# Side-chain substitutions in a minibinder against a Bacillaceae cytosolic protein

The site on this target, a cytosolic protein from Bacillaceae, posed a problem of mixed chemistry. Its β-strands presented isoleucine, valine and leucine side chains among acidic and basic ones, so a binder had to cover a nonpolar surface while accommodating charges of both signs. Every structure described here was computed, and every statement about binding was inferred from those structures without any measurement.

Target sequence: MGFRDVIVFISSNRTETREAHQNDQLKTRYYKGSKEKVMEAVEHLIKKNGFHVKRAELERGEIIGQQQKGTKQLIIATVITVRPFKTAVDFSISTDSLLPTDFGKSKKQVISFYEQLDKTLTFIGTGIGDELL

Starting binder, an 85-residue minibinder: EGYVDLYFNENFELTMVRAEGSELYNEVSAEVQIYRLKYRRAKSLEERRRAAEDYIEYLKKEYEVVSLRREGGYLILKLRRRKKQ

A model of the two together, with the target as the first chain:
Amino acid sequence: MGFRDVIVFISSNRTETREAHQNDQLKTRYYKGSKEKVMEAVEHLIKKNGFHVKRAELERGEIIGQQQKGTKQLIIATVITVRPFKTAVDFSISTDSLLPTDFGKSKKQVISFYEQLDKTLTFIGTGIGDELL
Amino acid sequence: EGYVDLYFNENFELTMVRAEGSELYNEVSAEVQIYRLKYRRAKSLEERRRAAEDYIEYLKKEYEVVSLRREGGYLILKLRRRKKQ
């Protein structure tokens, strides 16, 4: 029986957003809308940008997309309502590559997704989760 | 088919994945990234613990949990594909 062990540590070929990100463009963005409406917009943008959506699970606020042509990429979106019609969107984009970096590709993609969402949904703020409590 | 070990440190951060078989790893990789995004929203150790517990309960529905053990300062969750349920 053959085994193939893979050990994975967090690397720079991934971009993850967060509330207190030191790069303002990668802070969690908030939109005015229901979880359902925001997830539909996010799912649409993921498909529009060439990812195949493997899963969109409304109850958990989770979307998984894959790009398999050329350099493989995985996109994860999480959609979490913190108050009625105030919904947080986070992204994680990773590149499956032998290199320890994707030279900023995933970062540019996350920023682009947020820019497109801003045009589709009503943007209300970045990194404001504590203020909305 | 294979196994995947998920390593949660003392602060419940998922910091390492060990996989036996690349196919299962590809499926679990998405779950790892989901957890990491949601983990970062938690503000206290108690919220982080609850996030980990909720995540493990979710994984039990999707995968067979072979073991959950503590070793070297880690909580280690071993998974394989759920055969039938």

In the starting model, the binder's second strand paired with the target strand containing V6 and V8. The binder's first helix lay across the target's sheet, and its second helix approached target R55 and R60. Each trial introduced one mutation into the parent, the best design up to that point.

## Trial 1: A30V

A30V, applied to the starting binder, yielded a looser predicted binder of the target. A30, in the first helix, had rested against target I64 and L74, whereas valine touched only I64. Binder V17 and A19 also lost their backbone hydrogen bonds to target V8 and V6, although some new side-chain contacts formed elsewhere. The branched side chain may have been too bulky for this spot, shifting the binder enough to disturb the strand pairing. Alanine was retained.

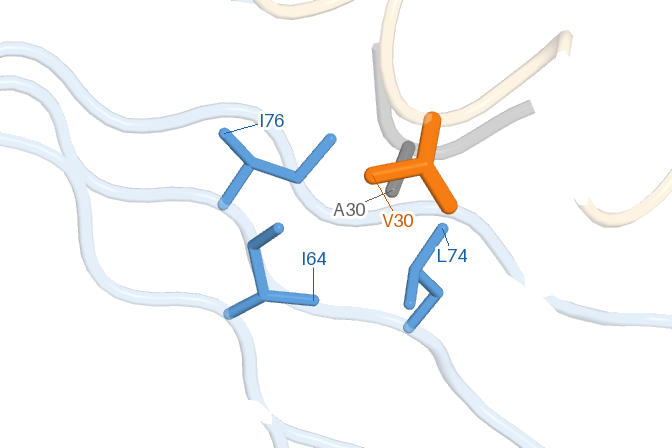
Binder mutation A30V beside target I64, L74 and I76, with the old side chain in gray, the new one in orange and target residues in blue. In every panel, a dashed line is a polar contact in that particular model; the discussion ignores those that don't recur across predictions.

## Trial 2: R18Q

When it came to R18Q, predicted binding stayed about where it was. Binder R18, on the second strand, had only grazed target V6 and I7. Glutamine settled against V6, while binder M16 lost contact with target I7. These small changes may have offset each other, and the positive charge appeared dispensable. The parent was kept.

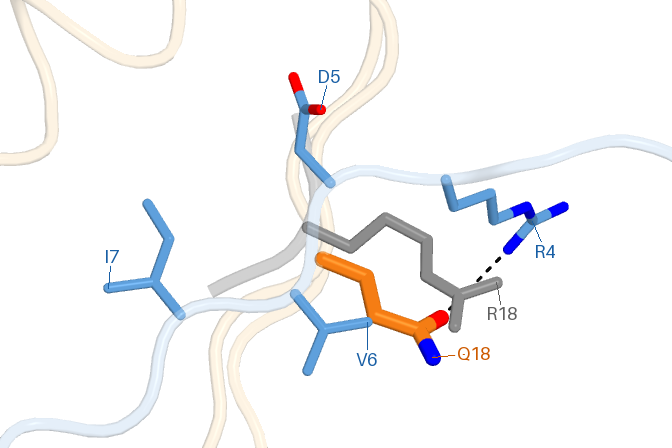
Binder mutation R18Q near target R4, D5, V6 and I7.

## Trial 3: R36K

With R36K in place, predicted binding fell sharply. R36, in the first helix, had lain against target I10 and formed a salt bridge with E16, despite the like charge of target R14 nearby. The lysine variant could not be placed reliably on the target, so its contacts could not be compared. Since lysine preserved the charge, the result suggested a need for arginine's longer reach or its broad, hydrogen-bonding guanidinium group. The mutation was discarded.

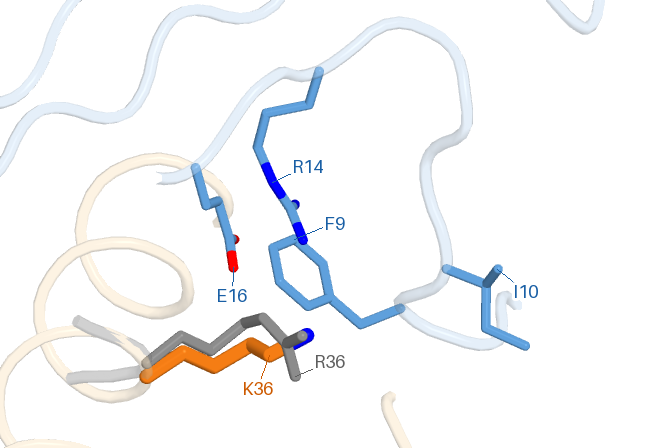
Binder mutation R36K with target F9, I10, R14 and E16.

## Trial 4: A30R

A30R yielded a much looser binder in the prediction, and no dependable bound arrangement emerged. A long, charged side chain had replaced the methyl group that faced target I64 and L74. Together with the valine result, this suggested a tight nonpolar space, in which extra bulk was costly and a charge probably added to the cost. A30 remained.

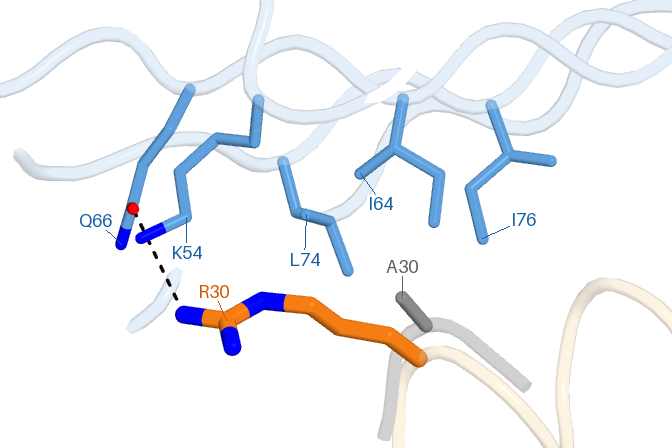
Binder mutation A30R among target K54, I64, Q66, L74 and I76.

## Trial 5: S29L

For S29L, computed binding got worse. S29, in the first helix, had made only marginal contact with target L74, and leucine found no consistent partner on the target. Binder Q33 also lost contact with target I76, and binder L37 with target D90. The larger side chain thus added no nonpolar contact and may have nudged the helix out of position. It was not carried forward.

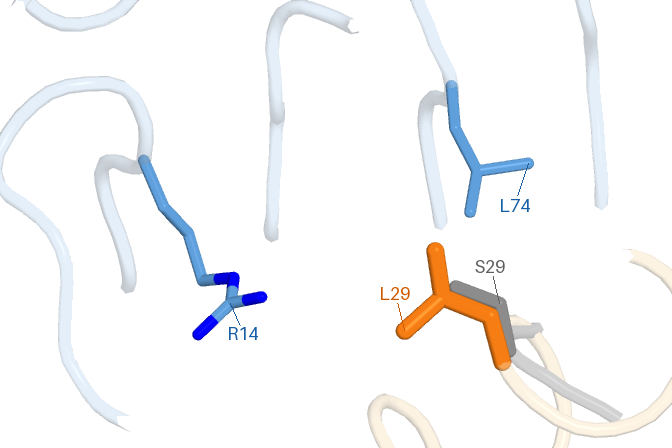
Binder mutation S29L near target R14 and L74.

## Trial 6: Y58R

With Y58R in place, predicted binding rose. Y58, in the second helix, had hydrogen-bonded to target R55 and leaned against R60. Arginine gave up the hydrogen bond, kept the contact with R60 and formed a salt bridge with target E62. Elsewhere, binder R36 gained closer contact with target E16. The new ion pair apparently outweighed any repulsion from target R55 and R60, a reminder that an acidic partner can be useful even in basic surroundings. This variant became the parent.

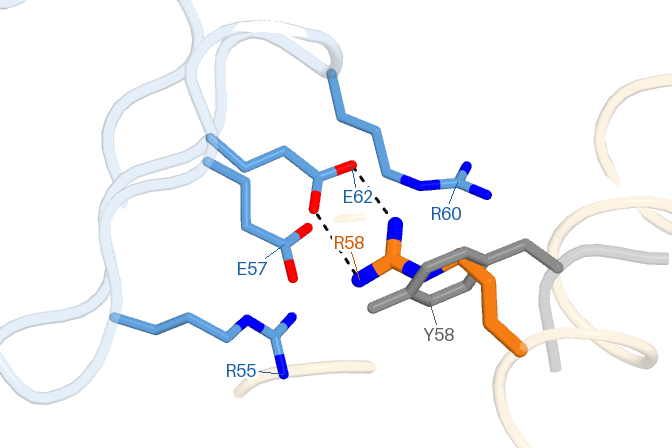
Binder mutation Y58R with target R55, E57, R60 and E62.

## Trial 7: R41A

R41A, applied to the new parent, yielded a far weaker predicted binder. R41, toward the end of the first helix, had formed salt bridges with target E19 and D90, hydrogen-bonded to target Y30 and touched I80. Alanine could supply none of the polar interactions, and the variant had no trustworthy placement on the target. The arginine probably anchored this end of the helix, and it was retained.

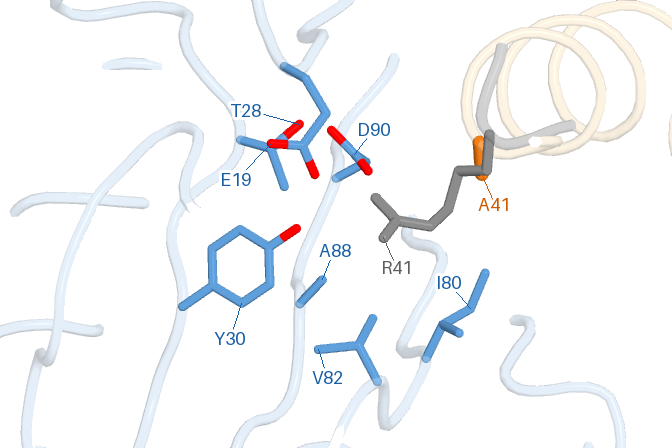
Binder mutation R41A, laid onto the parent's pose, with target E19, Y30, I80 and D90 among the surrounding residues.

## Trial 8: R58K

In the case of R58K, modelled binding stayed essentially where it was. Lysine reproduced the salt bridge with target E62 and the contact with R60, and it sat near the same positive charges. Binder E31 came closer to the like-charged target E62, with no evident net cost. Position 58 seemed to need only a long, positively charged side chain, in contrast to position 36. The parent kept R58.

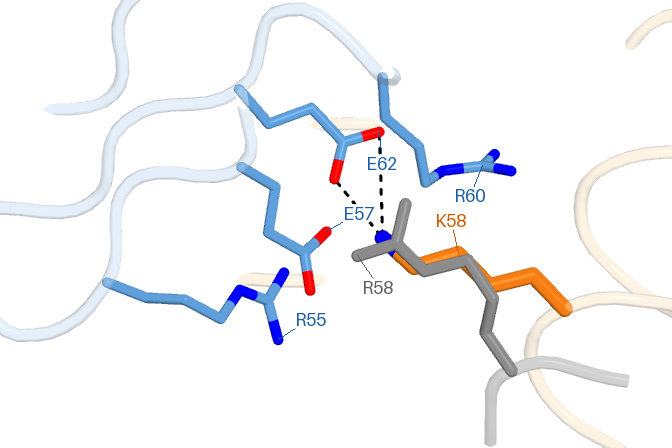
Binder mutation R58K with target R55, E57, R60 and E62.

## Trial 9: R41E

With R41E in place, predicted binding fell steeply, and the model gave no credible complex. The mutation put a carboxylate where arginine had paired with target E19 and D90, which would be expected to turn attraction into repulsion. Because alanine had also fared very poorly, losing the arginine's interactions was probably damaging enough without the reversed charge. R41 was kept.

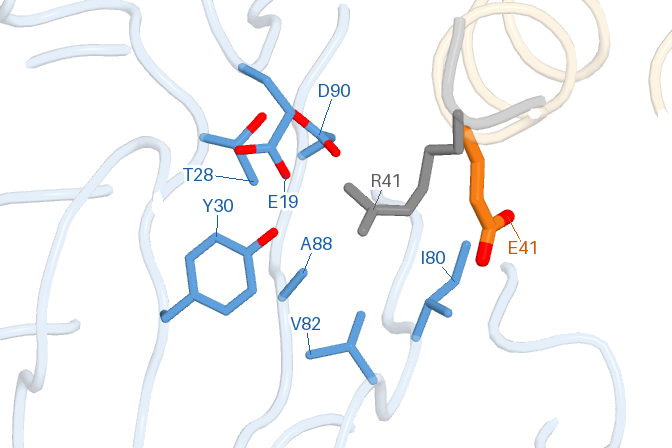
Binder mutation R41E, laid onto the parent's pose, with target E19, Y30, I80 and D90 among the surrounding residues.

## Trial 10: Q33F

Q33F yielded a much looser predicted binder. Q33, in the middle of the first helix, had contacted target R14 and I76 while hydrogen-bonding to S92 and S94. The phenylalanine variant could not be positioned with confidence. Although the neighboring I76 was nonpolar, an aromatic ring could not replace the hydrogen bonds to the serines and may have been too large for the space. The mutation was not adopted.

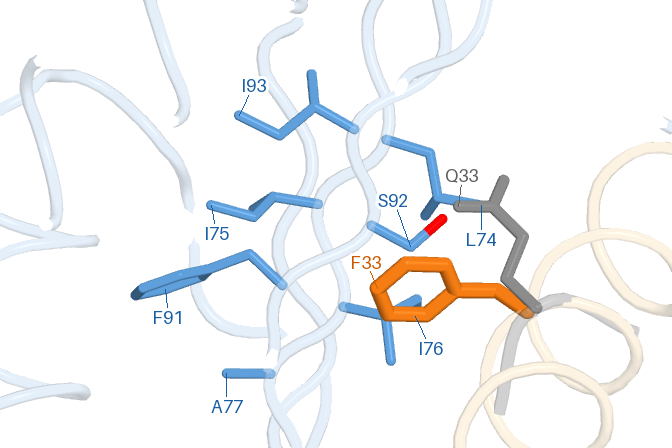
Binder mutation Q33F, laid onto the parent's pose, near target L74, I76, F91 and S92.

## Trial 11: R36K

When R36K was tried again, now in the parent carrying R58, predicted binding got much worse. This time the model could be interpreted. Lysine lost both the contact with target I10 and the salt bridge with E16, and lay near the positive charge of target R14. Binder R40 gained a hydrogen bond to the backbone of target T17, but binder M16 and R18 lost contact with target I7, and binder A19 no longer paired with target V6. Lysine appeared to incur the repulsion at this position without recovering arginine's favorable contacts. R36 again stayed.

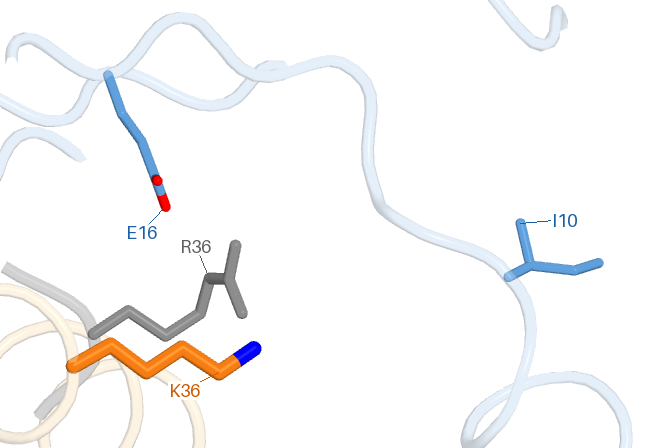
Binder mutation R36K with target I10 and E16.

## Trial 12: Q33R

With Q33R in place, computed binding fell. Arginine kept the contacts with target R14 and I76 and the hydrogen bond to S94, and it also reached L74. However, it lost the hydrogen bond to target S92 and brought a positive charge next to R14, while binder R36 lost some contact with target E16. Its remaining hydrogen bond may explain why it did less harm than phenylalanine. Both results pointed to a neutral, polar side chain here, and Q33 was retained.

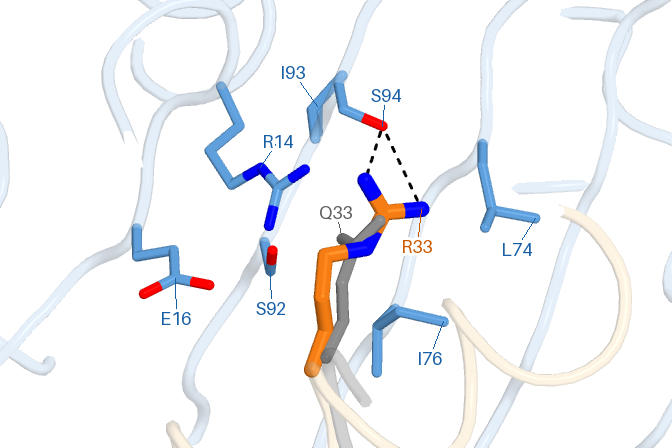
Binder mutation Q33R with target R14, L74, I76, S92 and S94 among its neighbors.

## Trial 13: G21Y

G21Y yielded a binder predicted to be roughly equivalent to the parent. G21, in the loop after the second strand, had made a backbone hydrogen bond with target R4. Tyrosine exchanged this for contact against the same residue. The trade appeared to be about even at this end of the strand pairing, and glycine stayed.

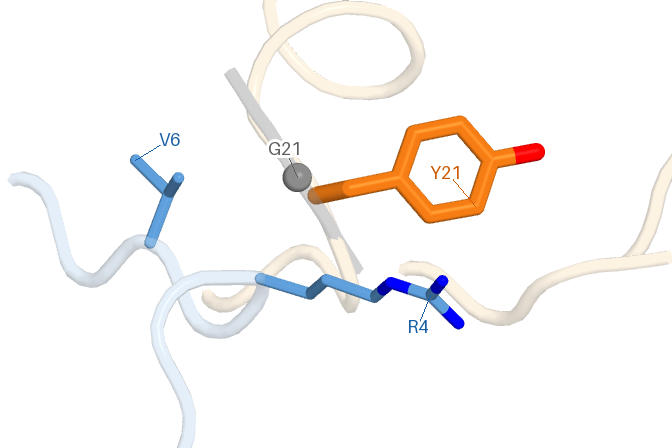
Binder mutation G21Y near target R4 and V6.

## Trial 14: V17L

As for V17L, predicted binding stayed close to that of the parent. Binder V17, on the second strand, had paired with target V8 through its backbone, and leucine did the same without adding a contact. A main-chain interaction would be expected to tolerate such a conservative side-chain change. The parent was unchanged.

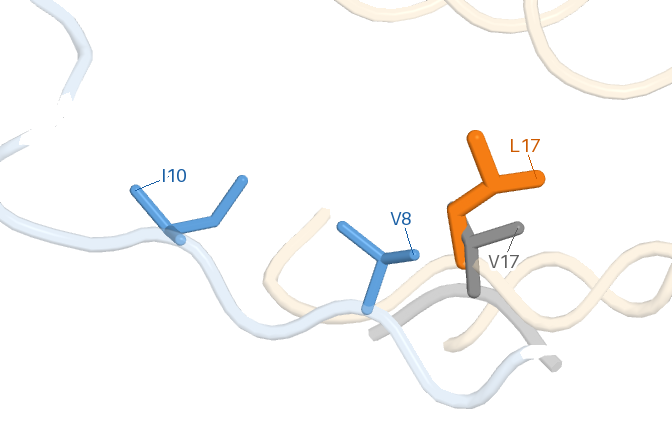
Binder mutation V17L beside target V8 and I10.

## Trial 15: R36L

With R36L in place, predicted binding fell. Leucine preserved the contact with target I10 but could not form the salt bridge with E16. Binder R40 gained contact with target E16, while binder K38 lost contact with target T78. The decline was smaller than with lysine, perhaps because leucine still covered I10 and placed no charge near target R14. Of the residues tried, only arginine served both the nonpolar and the acidic partner, and it was kept.

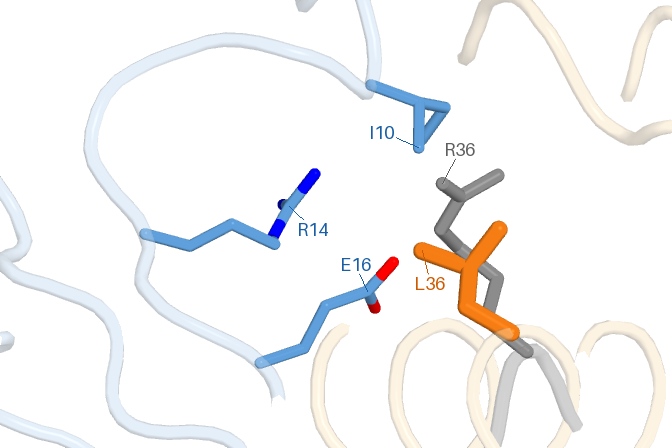
Binder mutation R36L with target I10, R14 and E16.

## Trial 16: V32A

V32A, applied to the parent, yielded a looser binder in the model. V32, in the first helix, had only brushed target I10, and alanine made no stable target contact. The larger changes occurred along the binder's second strand. There, M16 moved from target I7 and F9 to V8, V17 lost its backbone bond to target V8 and touched F9, and R18 gained contact with target V6. The weak direct contact did not readily explain the decline, but valine may have helped hold the binder's helix and strand in alignment. It was retained.

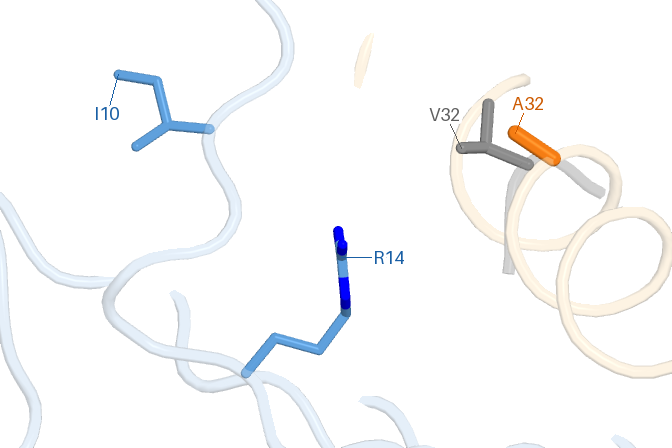
Binder mutation V32A near target I10 and R14.

## Trial 17: R40Q

When it came to R40Q, predicted binding got much better. R40, in the first helix, had formed a salt bridge with target E16 but had also pressed against the like-charged target R18. Glutamine kept that contact without the charge, and made hydrogen bonds to target D90 and the backbone of target E19. Relief of repulsion and the new hydrogen bonds probably more than repaid the lost salt bridge, especially as binder R36 already paired with E16. This variant became the parent.

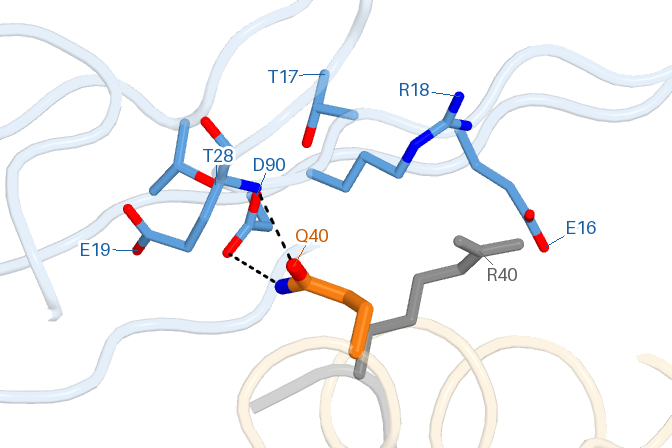
Binder mutation R40Q with target E16, T17, R18, E19, T28 and D90.

## Trial 18: I34A

With I34A in place, predicted binding fell markedly. I34, in the first helix, had been seated against target E62, I64 and I76, whereas alanine only skimmed E62, I76 and T78. Binder Y25 also lost contact with target V6, and binder E31 drew near the like-charged target E62. Shortening the side chain probably left a poorly filled gap over the target's isoleucines. The mutation was discarded.

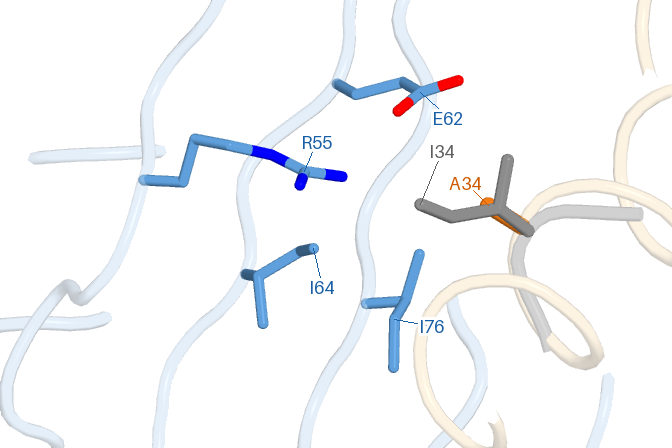
Binder mutation I34A with target R55, E62, I64 and I76.

## Final design

The best design carried Y58R and R40Q. It was predicted to bind far better than the starting binder, and its interface was modelled with confidence.

Final sequence: EGYVDLYFNENFELTMVRAEGSELYNEVSAEVQIYRLKYQRAKSLEERRRAAEDYIERLKKEYEVVSLRREGGYLILKLRRRKKQ

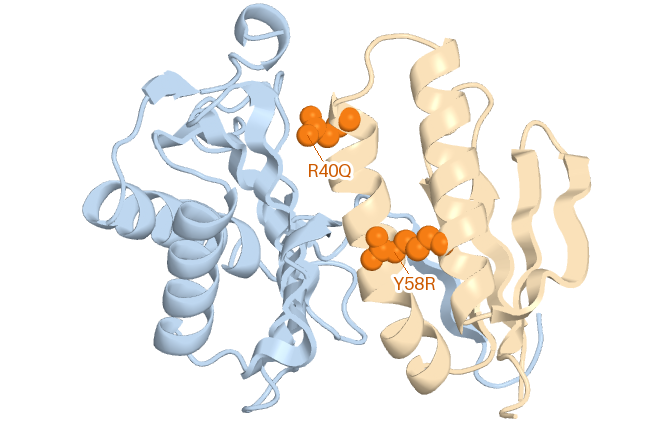
The whole final complex, with the target in pale blue, the binder in pale orange and the side chains that differ from the start as orange spheres.

## What the target wants from a binder

The predictions favored a binder that paired a strand with the target's sheet and laid a closely fitted helix across it. In the final model, binder T15, V17, A19 and G21 made backbone hydrogen bonds with target I10, V8, V6 and R4, respectively. Substitutions at binder positions 17, 18 and 21 had little effect, whereas several unfavorable helix mutations disrupted the pairing from a distance.

Along the first helix, the models preferred a small side chain at binder position 30, against target I64 and L74, and a larger hydrophobic one at position 34, against I64 and I76. Binder L37 covered target I76, T78 and F91, and binder E31 and K38 paired with target R55 and E62, although these positions were not varied.

The preferred polar residues were specific to their surroundings. Glutamine suited binder position 33, facing target S92 and S94, and position 40, between target R18 and D90. Arginine suited position 36, spanning target I10 and E16, and position 41, engaging target E19, Y30 and D90. Either arginine or lysine served at position 58, opposite target E62.

The predictions argued against enlarging binder residues 29 and 30, trimming 32 or 34, placing an aromatic ring at 33, or replacing the arginines at 36 and 41. They also disfavored a positive charge at binder position 33 or 40, beside target R14 and R18 respectively, even though the one at 40 had made a salt bridge.